Student: The target is the NTP pyrophosphohydrolase MazG-like domain-containing protein.

Target sequence: MRTWADERGIYESGDPKTQVIKLYEEVGELSRAILKKDDFEIKDAIGDAVVVLTNLAVLCNLPIEDCIEQAYNVIAKRQGKMVNGTFVKTESL

Starting minibinder: NNNSESELSAEEDRELMKALLSIMKDDLREIKDSDADPESKRIAAQLIKAANEIAVAVLVRENPENAPFAAEIRKRADRLVREALQ

Here is the predicted structure of the unmutated complex.
């Protein structure tokens, strides 16, 4: 069954050593794309790195959605908005 | 032999950290030798450093007896980044 194989593939991709190797590969590709200013390759490498980070978050027992929610809540506590490309706290508005 | 299997696993993790450091070294050399602008070089090097810090942390979490060796790897990685950006 394809679903069973997909689920096992996801399970195998949770191996810590495999994800560490993939992280180096994808970050190396991102580094090279940044040096070349190749936006297409930058986007692809960022997407691949996010997949690896998602898997690593599971390995830490911290699903990526929870990590993102925590970061968002921290950002939301910084009351303010961008004005002409500069962050301005709400009190200064 | 349980001791033999545990010792082989820990040695495999140490060999992996050394291999990753070697890859990091090559990537940092490419950054240093690039004719890209300094800000692009700093960003690329900081991404490579972050990848190493994450990888080392994952391996220590999987096998805590690697912590002393991982600390040495982290020190070497920090040195490599500084040298690449000087």
């Amino acid at each position: 069954m394809r679903t069973w194989a997909d689920e096992r593939g996801i399970y195998e991709s949770g191996d810590p050593k495999t994800q560490v190797i993939k992280l180096y590969e994808e970050v190396g590709e991102l580094s090279r794309a940044i040096l070349k200013k190749d936006d297409f390759e930058i986007k692809d490498a960022i997407g691949d790195a996010v997949v690896v980070l998602t898997n690593l978050a599971v390995l830490c027992n911290l699903p990526i959605e929870d990590c993102i929610e925590q970061a968002y809540n921290v950002i939301a506590k910084r009351q303010g908005k961008m004005v002409n490309g500069t962050f301005v706290k709400t009190e200064s508005l | 032999n349980n001791n033999s299997e545990s010792e082989l696993s820990a040695e495999e993790d140490r060999e992996l950290m050394k291999a990753l450091l070697s890859i990091m070294k090559d990537d940092l050399r490419e950054i240093k030798d690039s004719d890209a602008d300094p800000e692009s070089k700093r960003i690329a090097a900081q991404l490579i450093k972050a990848a190493n810090e994450i990888a080392v942390a994952v391996l220590v979490r999987e096998n805590p007896e690697n912590a002393p060796f991982a600390a040495e790897i982290r020190k070497r990685a920090d040195r490599l980044v500084r040298e690449a950006l000087q």

Tutor: All structures and outcomes here are computed rather than measured, with each effect judged by comparing scores of predicted interfaces.

Student: What happens with E12->L/D13->S in the binder?

Tutor: This mutant ranks better and becomes the template, the design on which further substitutions are made. Both acidic residues in helix 1 give up salt bridges to target K17. S13 only grazes that lysine, but L12 rests against target R8, I10 and K17, and binder E15 gains a salt bridge to target R8. Leucine plausibly suits the isoleucine and the hydrocarbon stems of the basic side chains, though neither substitution is tested alone.

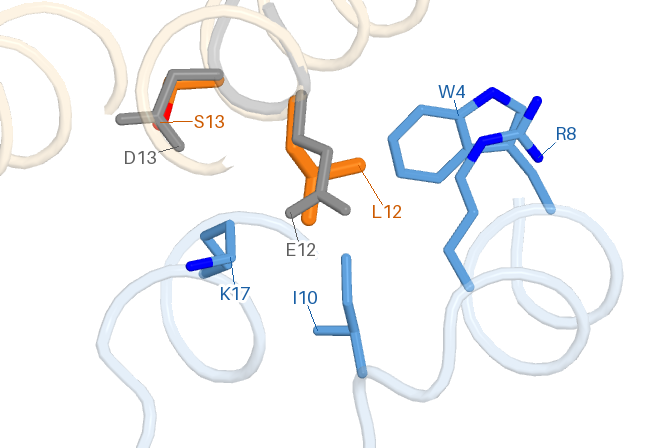
E12->L/D13->S with the old binder overlaid on the new pose, showing old side chains in gray, new ones in orange, and target W4, R8, I10 and K17 in blue. The close-ups each come from a single predicted structure, whose polar contacts are dashed; a bond that most other predictions lack is treated as absent in the text.

Student: And I23->N/E72->R?

Tutor: It ranks worse, so the template stays. Binder I23 in helix 1 normally touches target M1, while E72 in helix 3 has no consistent partner. The mutant cannot be placed reliably, so it is only an inference that polar asparagine spoils a hydrophobic contact.

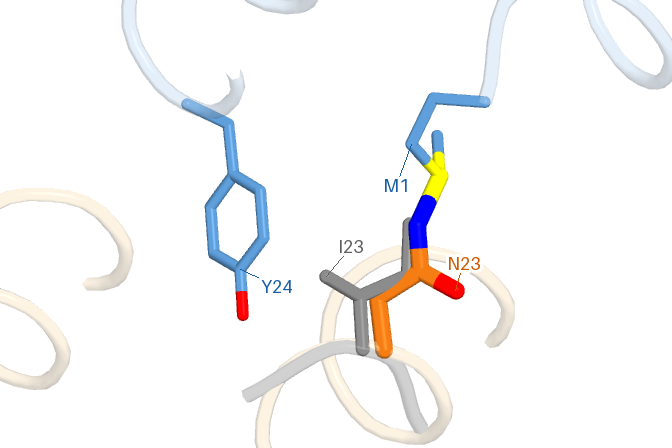
I23->N beside target M1 and Y24.

Student: How does A19->M/I48->L/N52->I/N63->E fare?

Tutor: It is far superior by the score, and all four substitutions enter the template. M19 keeps alanine's contacts with target M1 and W4. In helix 2, L48 trades target V27 for Y24 while retaining S31, and I52 lies against the tyrosine where asparagine offers a hydrogen bond. E63, in a loop, adds a salt bridge to target K17.

Elsewhere, binder D27 now hydrogen-bonds to target Y24, binder M24 leans on it, and binder S9 hydrogen-bonds to target K17, although binder E30, S34 and A55 lose contacts. A better fit around the tyrosine may help, but no single substitution can take the credit.

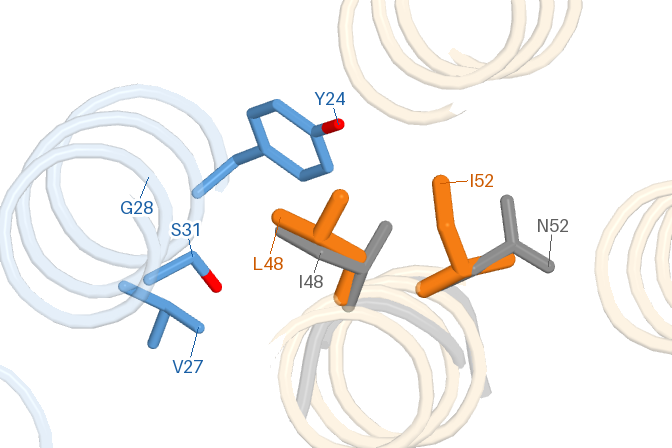
I48->L/N52->I with target Y24, V27, G28 and S31.

Student: What about S9->P/V58->F?

Tutor: That mutant ranks far worse and is dropped. Proline lacks serine's hydrogen bond to target K17, and position 58 in helix 2 shifts from target V20 and L56 to P16, K17 and V20. Binder D27 and L48 also lose contacts with target Y24, suggesting that the bulky ring or the proline disturbs the wider fit.

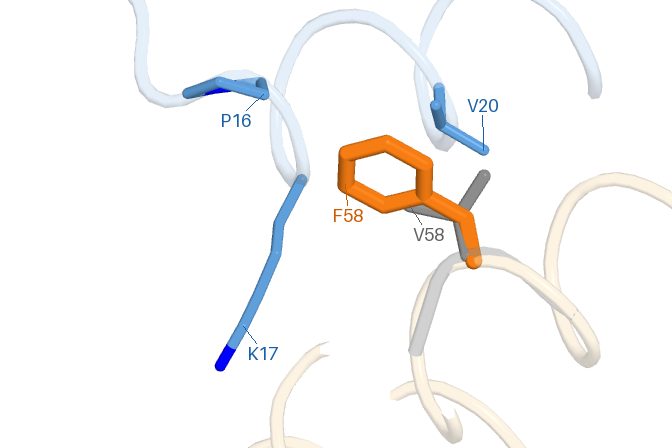
V58->F near target P16, K17 and V20, with the old binder overlaid on the new pose.

Student: What comes of L16->A/L20->V/A55->V/E62->F?

Tutor: By the score it is far inferior to the template. Binder L16 spans target W4, K17 and I21, whereas alanine reaches only W4. Binder positions 20, 55 and 62 keep their respective target partners, Y24, V20 and P16, but binder I52 loses the tyrosine. Shortening residue 16 may leave a hydrophobic patch uncovered, though the other substitutions could contribute.

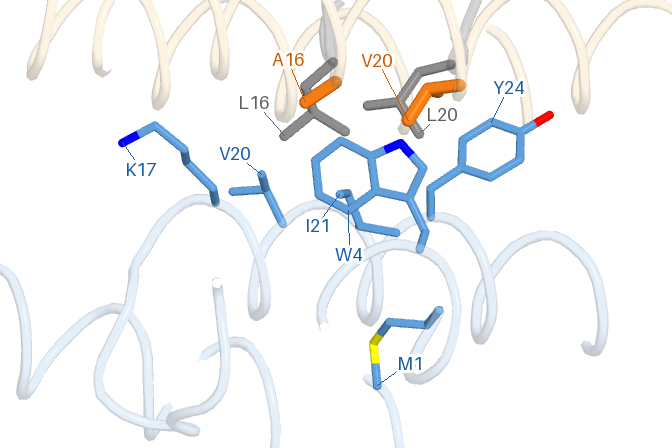
L16->A/L20->V facing target M1, W4, K17, V20, I21 and Y24.

Student: How does L12->Y/K41->F compare?

Tutor: It ranks far worse, and neither is kept. In the template, L12 sits against target R8 and K17, while K41 in helix 2 just brushes target L35. Either aromatic ring might be hard to accommodate, but the mutant's placement is too uncertain to tell.

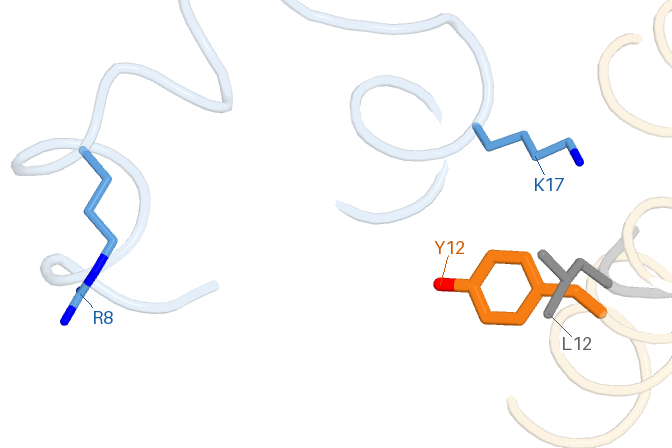
L12->Y beside target R8 and K17.

Student: And E15->L/I31->M, both in helix 1?

Tutor: The pair is far inferior by the score and is discarded. M31 makes fuller contact with target L35 than isoleucine does, but L15 gives up the salt bridge to target R8 and finds no steady replacement. Binder L12 also loses target K17, and binder D27 its hydrogen bond to target Y24. These losses probably outweigh the extra packing.

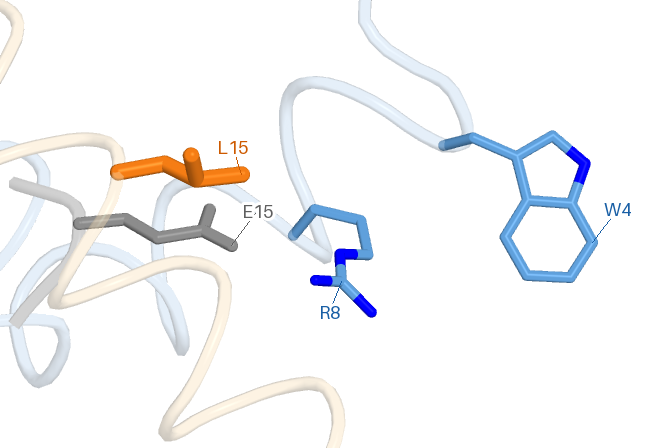
E15->L near target W4 and R8.

Student: Where does L59->M/E63->A rank?

Tutor: Far worse than the template. Position 59 in helix 2 keeps target K17 but exchanges V20 for I21, and alanine at 63 cannot form glutamate's salt bridge to the lysine. Binder E62 also ends up near target D15. Losing an attraction while bringing two negative charges together could explain the drop.

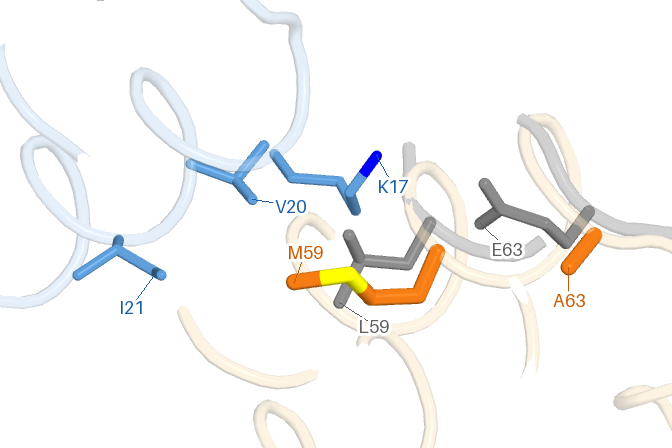
L59->M/E63->A with target K17, V20 and I21.

Student: What does S40->A/A51->T do in helix 2?

Tutor: It ranks far worse, leaving the template unchanged. A40 has no hydroxyl to hydrogen-bond with target K37. T51 adds target L23 to alanine's partners, Y24 and V27, yet binder L48 comes away from target Y24 and S31, and binder D27 loses its bond to the tyrosine. The branched threonine may crowd a closely fitting spot, although its effect is not isolated.

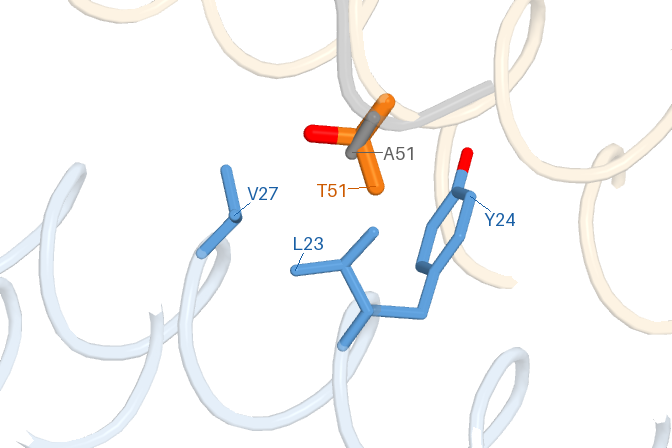
A51->T against target L23, Y24 and V27.

Student: What about L16->I/I31->V?

Tutor: This one is superior by the score and becomes the template. I16 retains target W4, K17 and I21 and also reaches I10, while V31, like the isoleucine it replaces, stays at the fringe. Binder M19 gains target I21 and binder S34 gains target L35, although binder A44 loses a backbone hydrogen bond to target S31. Fuller hydrophobic packing along helix 1 is a reasonable explanation for the pair's effect.

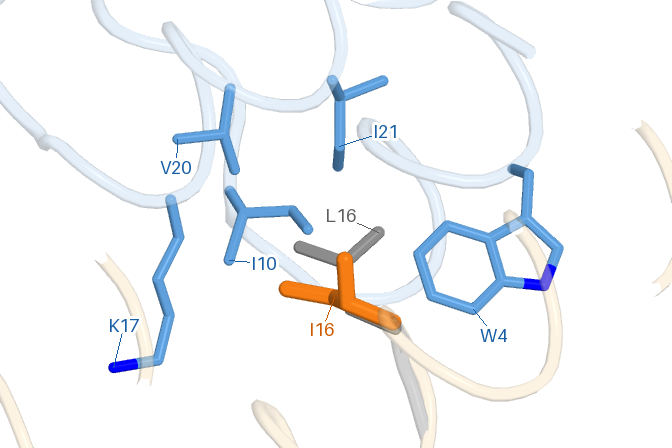
L16->I among target W4, I10, K17, V20 and I21.

Student: How does S13->Y/R61->I turn out?

Tutor: It ranks far worse and is set aside. In the current template, S13 hydrogen-bonds to target K17, and R61 in helix 2 lies against target C60 and hydrogen-bonds to its backbone. The mutant has no dependable pose, but isoleucine's side chain cannot supply that bond, and tyrosine may be too large to stand in for serine.

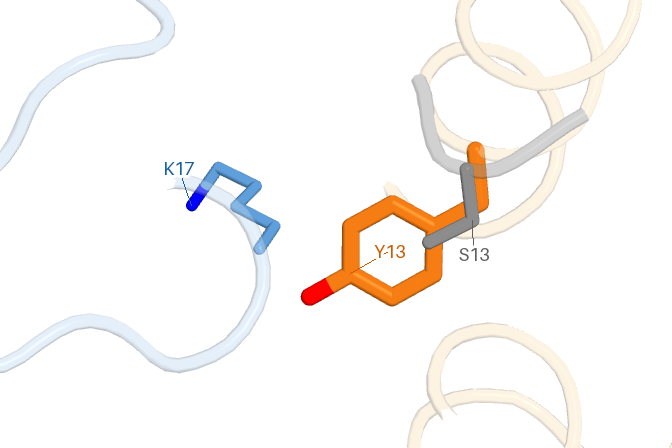
S13->Y beside target K17.

Student: And S6->R/K25->R?

Tutor: The ranking is about level, so the template stays. Neither of these helix 1 positions contacts the target consistently, before or after, which probably explains the indifference.

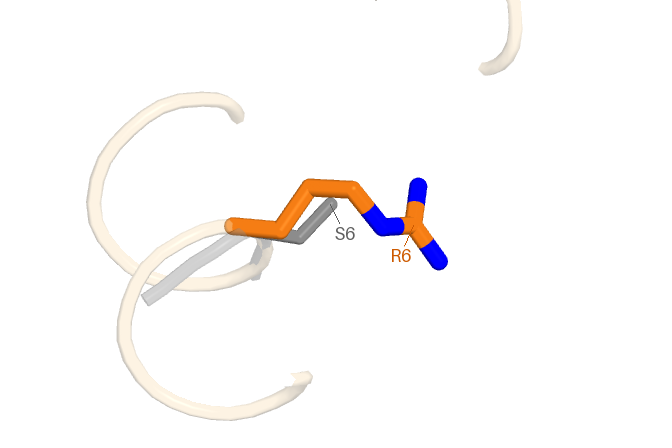
S6->R, with no target residue near enough to draw.

Student: What is the result for S13->Q/A36->D?

Tutor: It is far inferior by the score and is not carried forward. It replaces the serine bonded to target K17 and a loop alanine resting on target L35. A charged aspartate would seem a poor neighbour for leucine, but without a trustworthy pose the cause remains open.

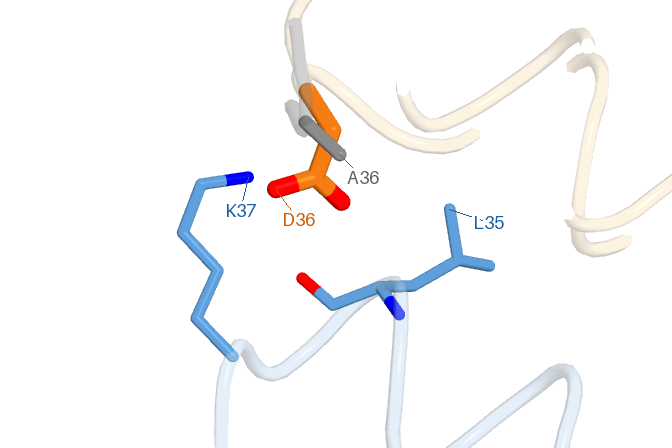
A36->D near target L35 and K37.

Student: How about E30->I/L47->D/I52->S/I54->M?

Tutor: This mutant ranks far worse than the template. There, binder E30, L47 and I54 meet target R32, L30 and L23 respectively, while I52 now only skims target Y24. The new contacts cannot be read with confidence. Placing aspartate against target L30 is a likely liability, since burying an unpaired charge is costly, but any of the four could matter.

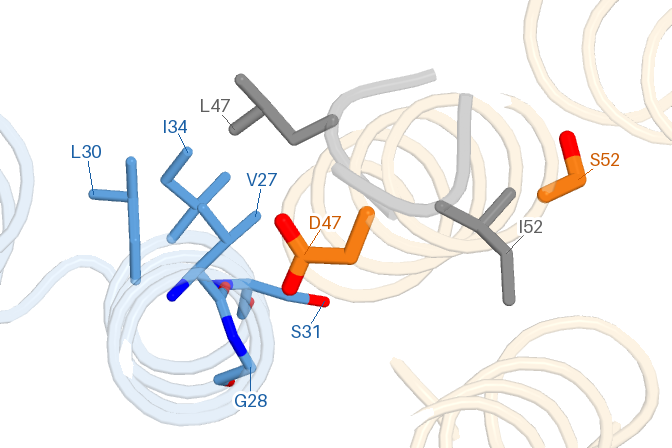
L47->D/I52->S overlaid on the earlier design's pose, with target V27, G28, L30, S31 and I34.

Student: What happens with I52->T/R61->Y?

Tutor: The score puts it far below the template. T52 is as marginal against target Y24 as isoleucine, but Y61 loses both arginine's packing and its backbone hydrogen bond at target C60. Binder D27 and L48 lose contacts with target Y24, and binder L59 with target V20. Both mutants that replace R61 fare badly, suggesting that it anchors this end of helix 2, though each carries another substitution.

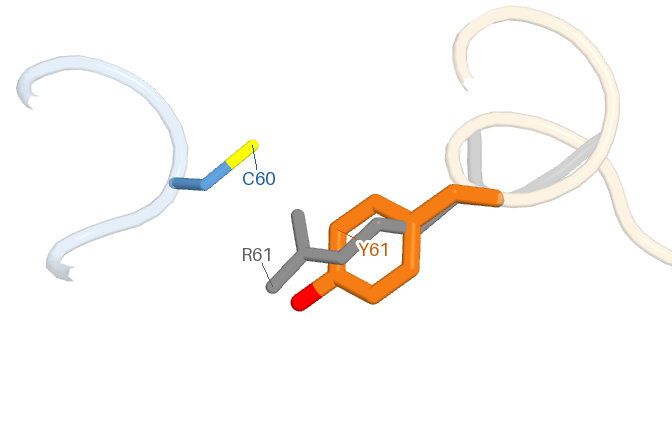
R61->Y beside target C60.

Student: And S9->Q/Q46->G?

Tutor: It roughly ties with the template and is not adopted. Q9 loses serine's hydrogen bond to target K17, position 46 in helix 2 has no regular partner either way, and binder S40 gains a hydrogen bond to target K37. The bond from position 9 may be dispensable, or the gain may offset it.

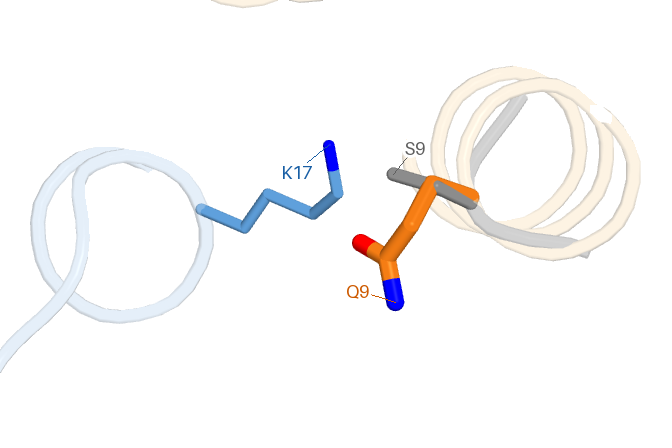
S9->Q near target K17.

Student: How does K25->R/D35->P rank?

Tutor: About the same, so the template holds. Position 25 and loop position 35 make no lasting target contact in either design, which is consistent with their tolerating these substitutions.

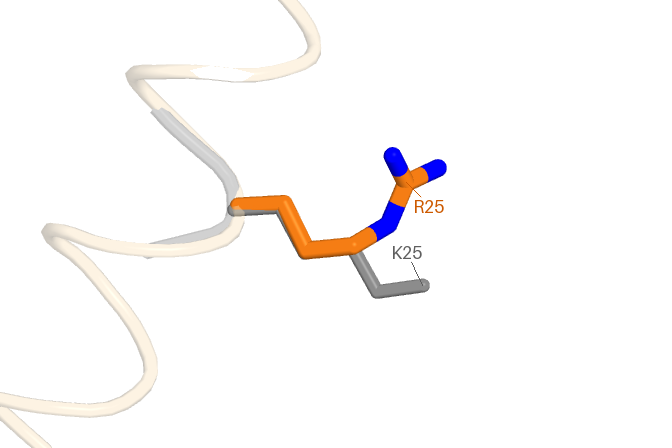
K25->R, with no target residue within drawing distance.

Student: What about L12->A/A44->K/L48->Q/E63->R?

Tutor: It is far inferior by the score and is dropped. In the template, L12 covers target R8, I10 and K17, A44 meets target S31 and L35, L48 meets target Y24 and S31, and E63 pairs with target K17. No reliable arrangement emerges for the mutant. Lost hydrophobic surface, crowding at 44 and a positive charge facing the lysine are all possible causes.

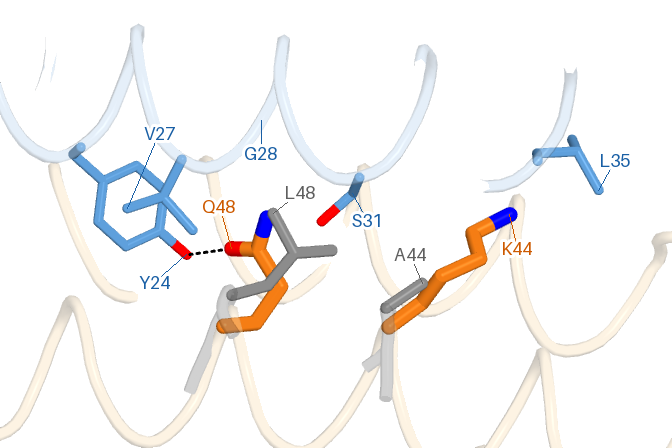
A44->K/L48->Q with target Y24, V27, G28, S31 and L35.

Student: Which design is best overall?

Tutor: The template carrying E12->L/D13->S/L16->I/A19->M/I31->V/I48->L/N52->I/N63->E. It ranks far better than the starting design, and its interface is predicted with confidence.

Final sequence: NNNSESELSAELSREIMKMLLSIMKDDLREVKDSDADPESKRIAAQLLKAAIEIAVAVLVREEPENAPFAAEIRKRADRLVREALQ

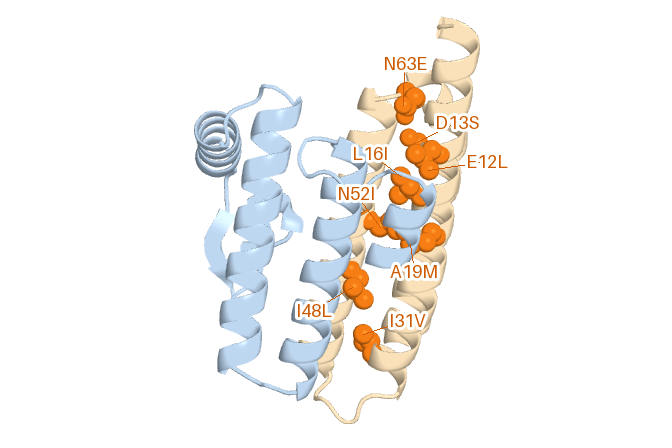
The whole final complex, with the target pale blue, the binder pale orange, and side chains that differ from the start as orange spheres.

Student: What does this target want from a binder?

Tutor: The predictions favor two helices with hydrophobic faces bordered by polar contacts, although grouped substitutions make individual preferences tentative. On binder helix 1, they favor leucine at 12, isoleucine at 16 and methionine at 19 over the patch around target W4, I10 and I21. Target Y24 is surrounded by binder L20, I23, M24, L48 and A51, with binder D27 supplying a hydrogen bond. Along helix 2, aliphatic L47, I54, V58 and L59 cover target L30, L23, L56 and V20, and small alanines appear to suit binder positions 36, 44 and 51.

Around that core, the favored design sets acidic binder residues 27, 37 and 63 against target R32, K37 and K17 respectively, with binder S13 also bonding to that last lysine and binder R61 to the backbone of target C60. Binder positions 6, 9, 25, 35 and 46 tolerate at least some change. The predictions argue against aromatic rings at binder positions 12, 13, 58 and 61, shrinking 12 or 16 to alanine, putting polar or charged groups on the hydrophobic face, and removing the glutamates at 15 and 63.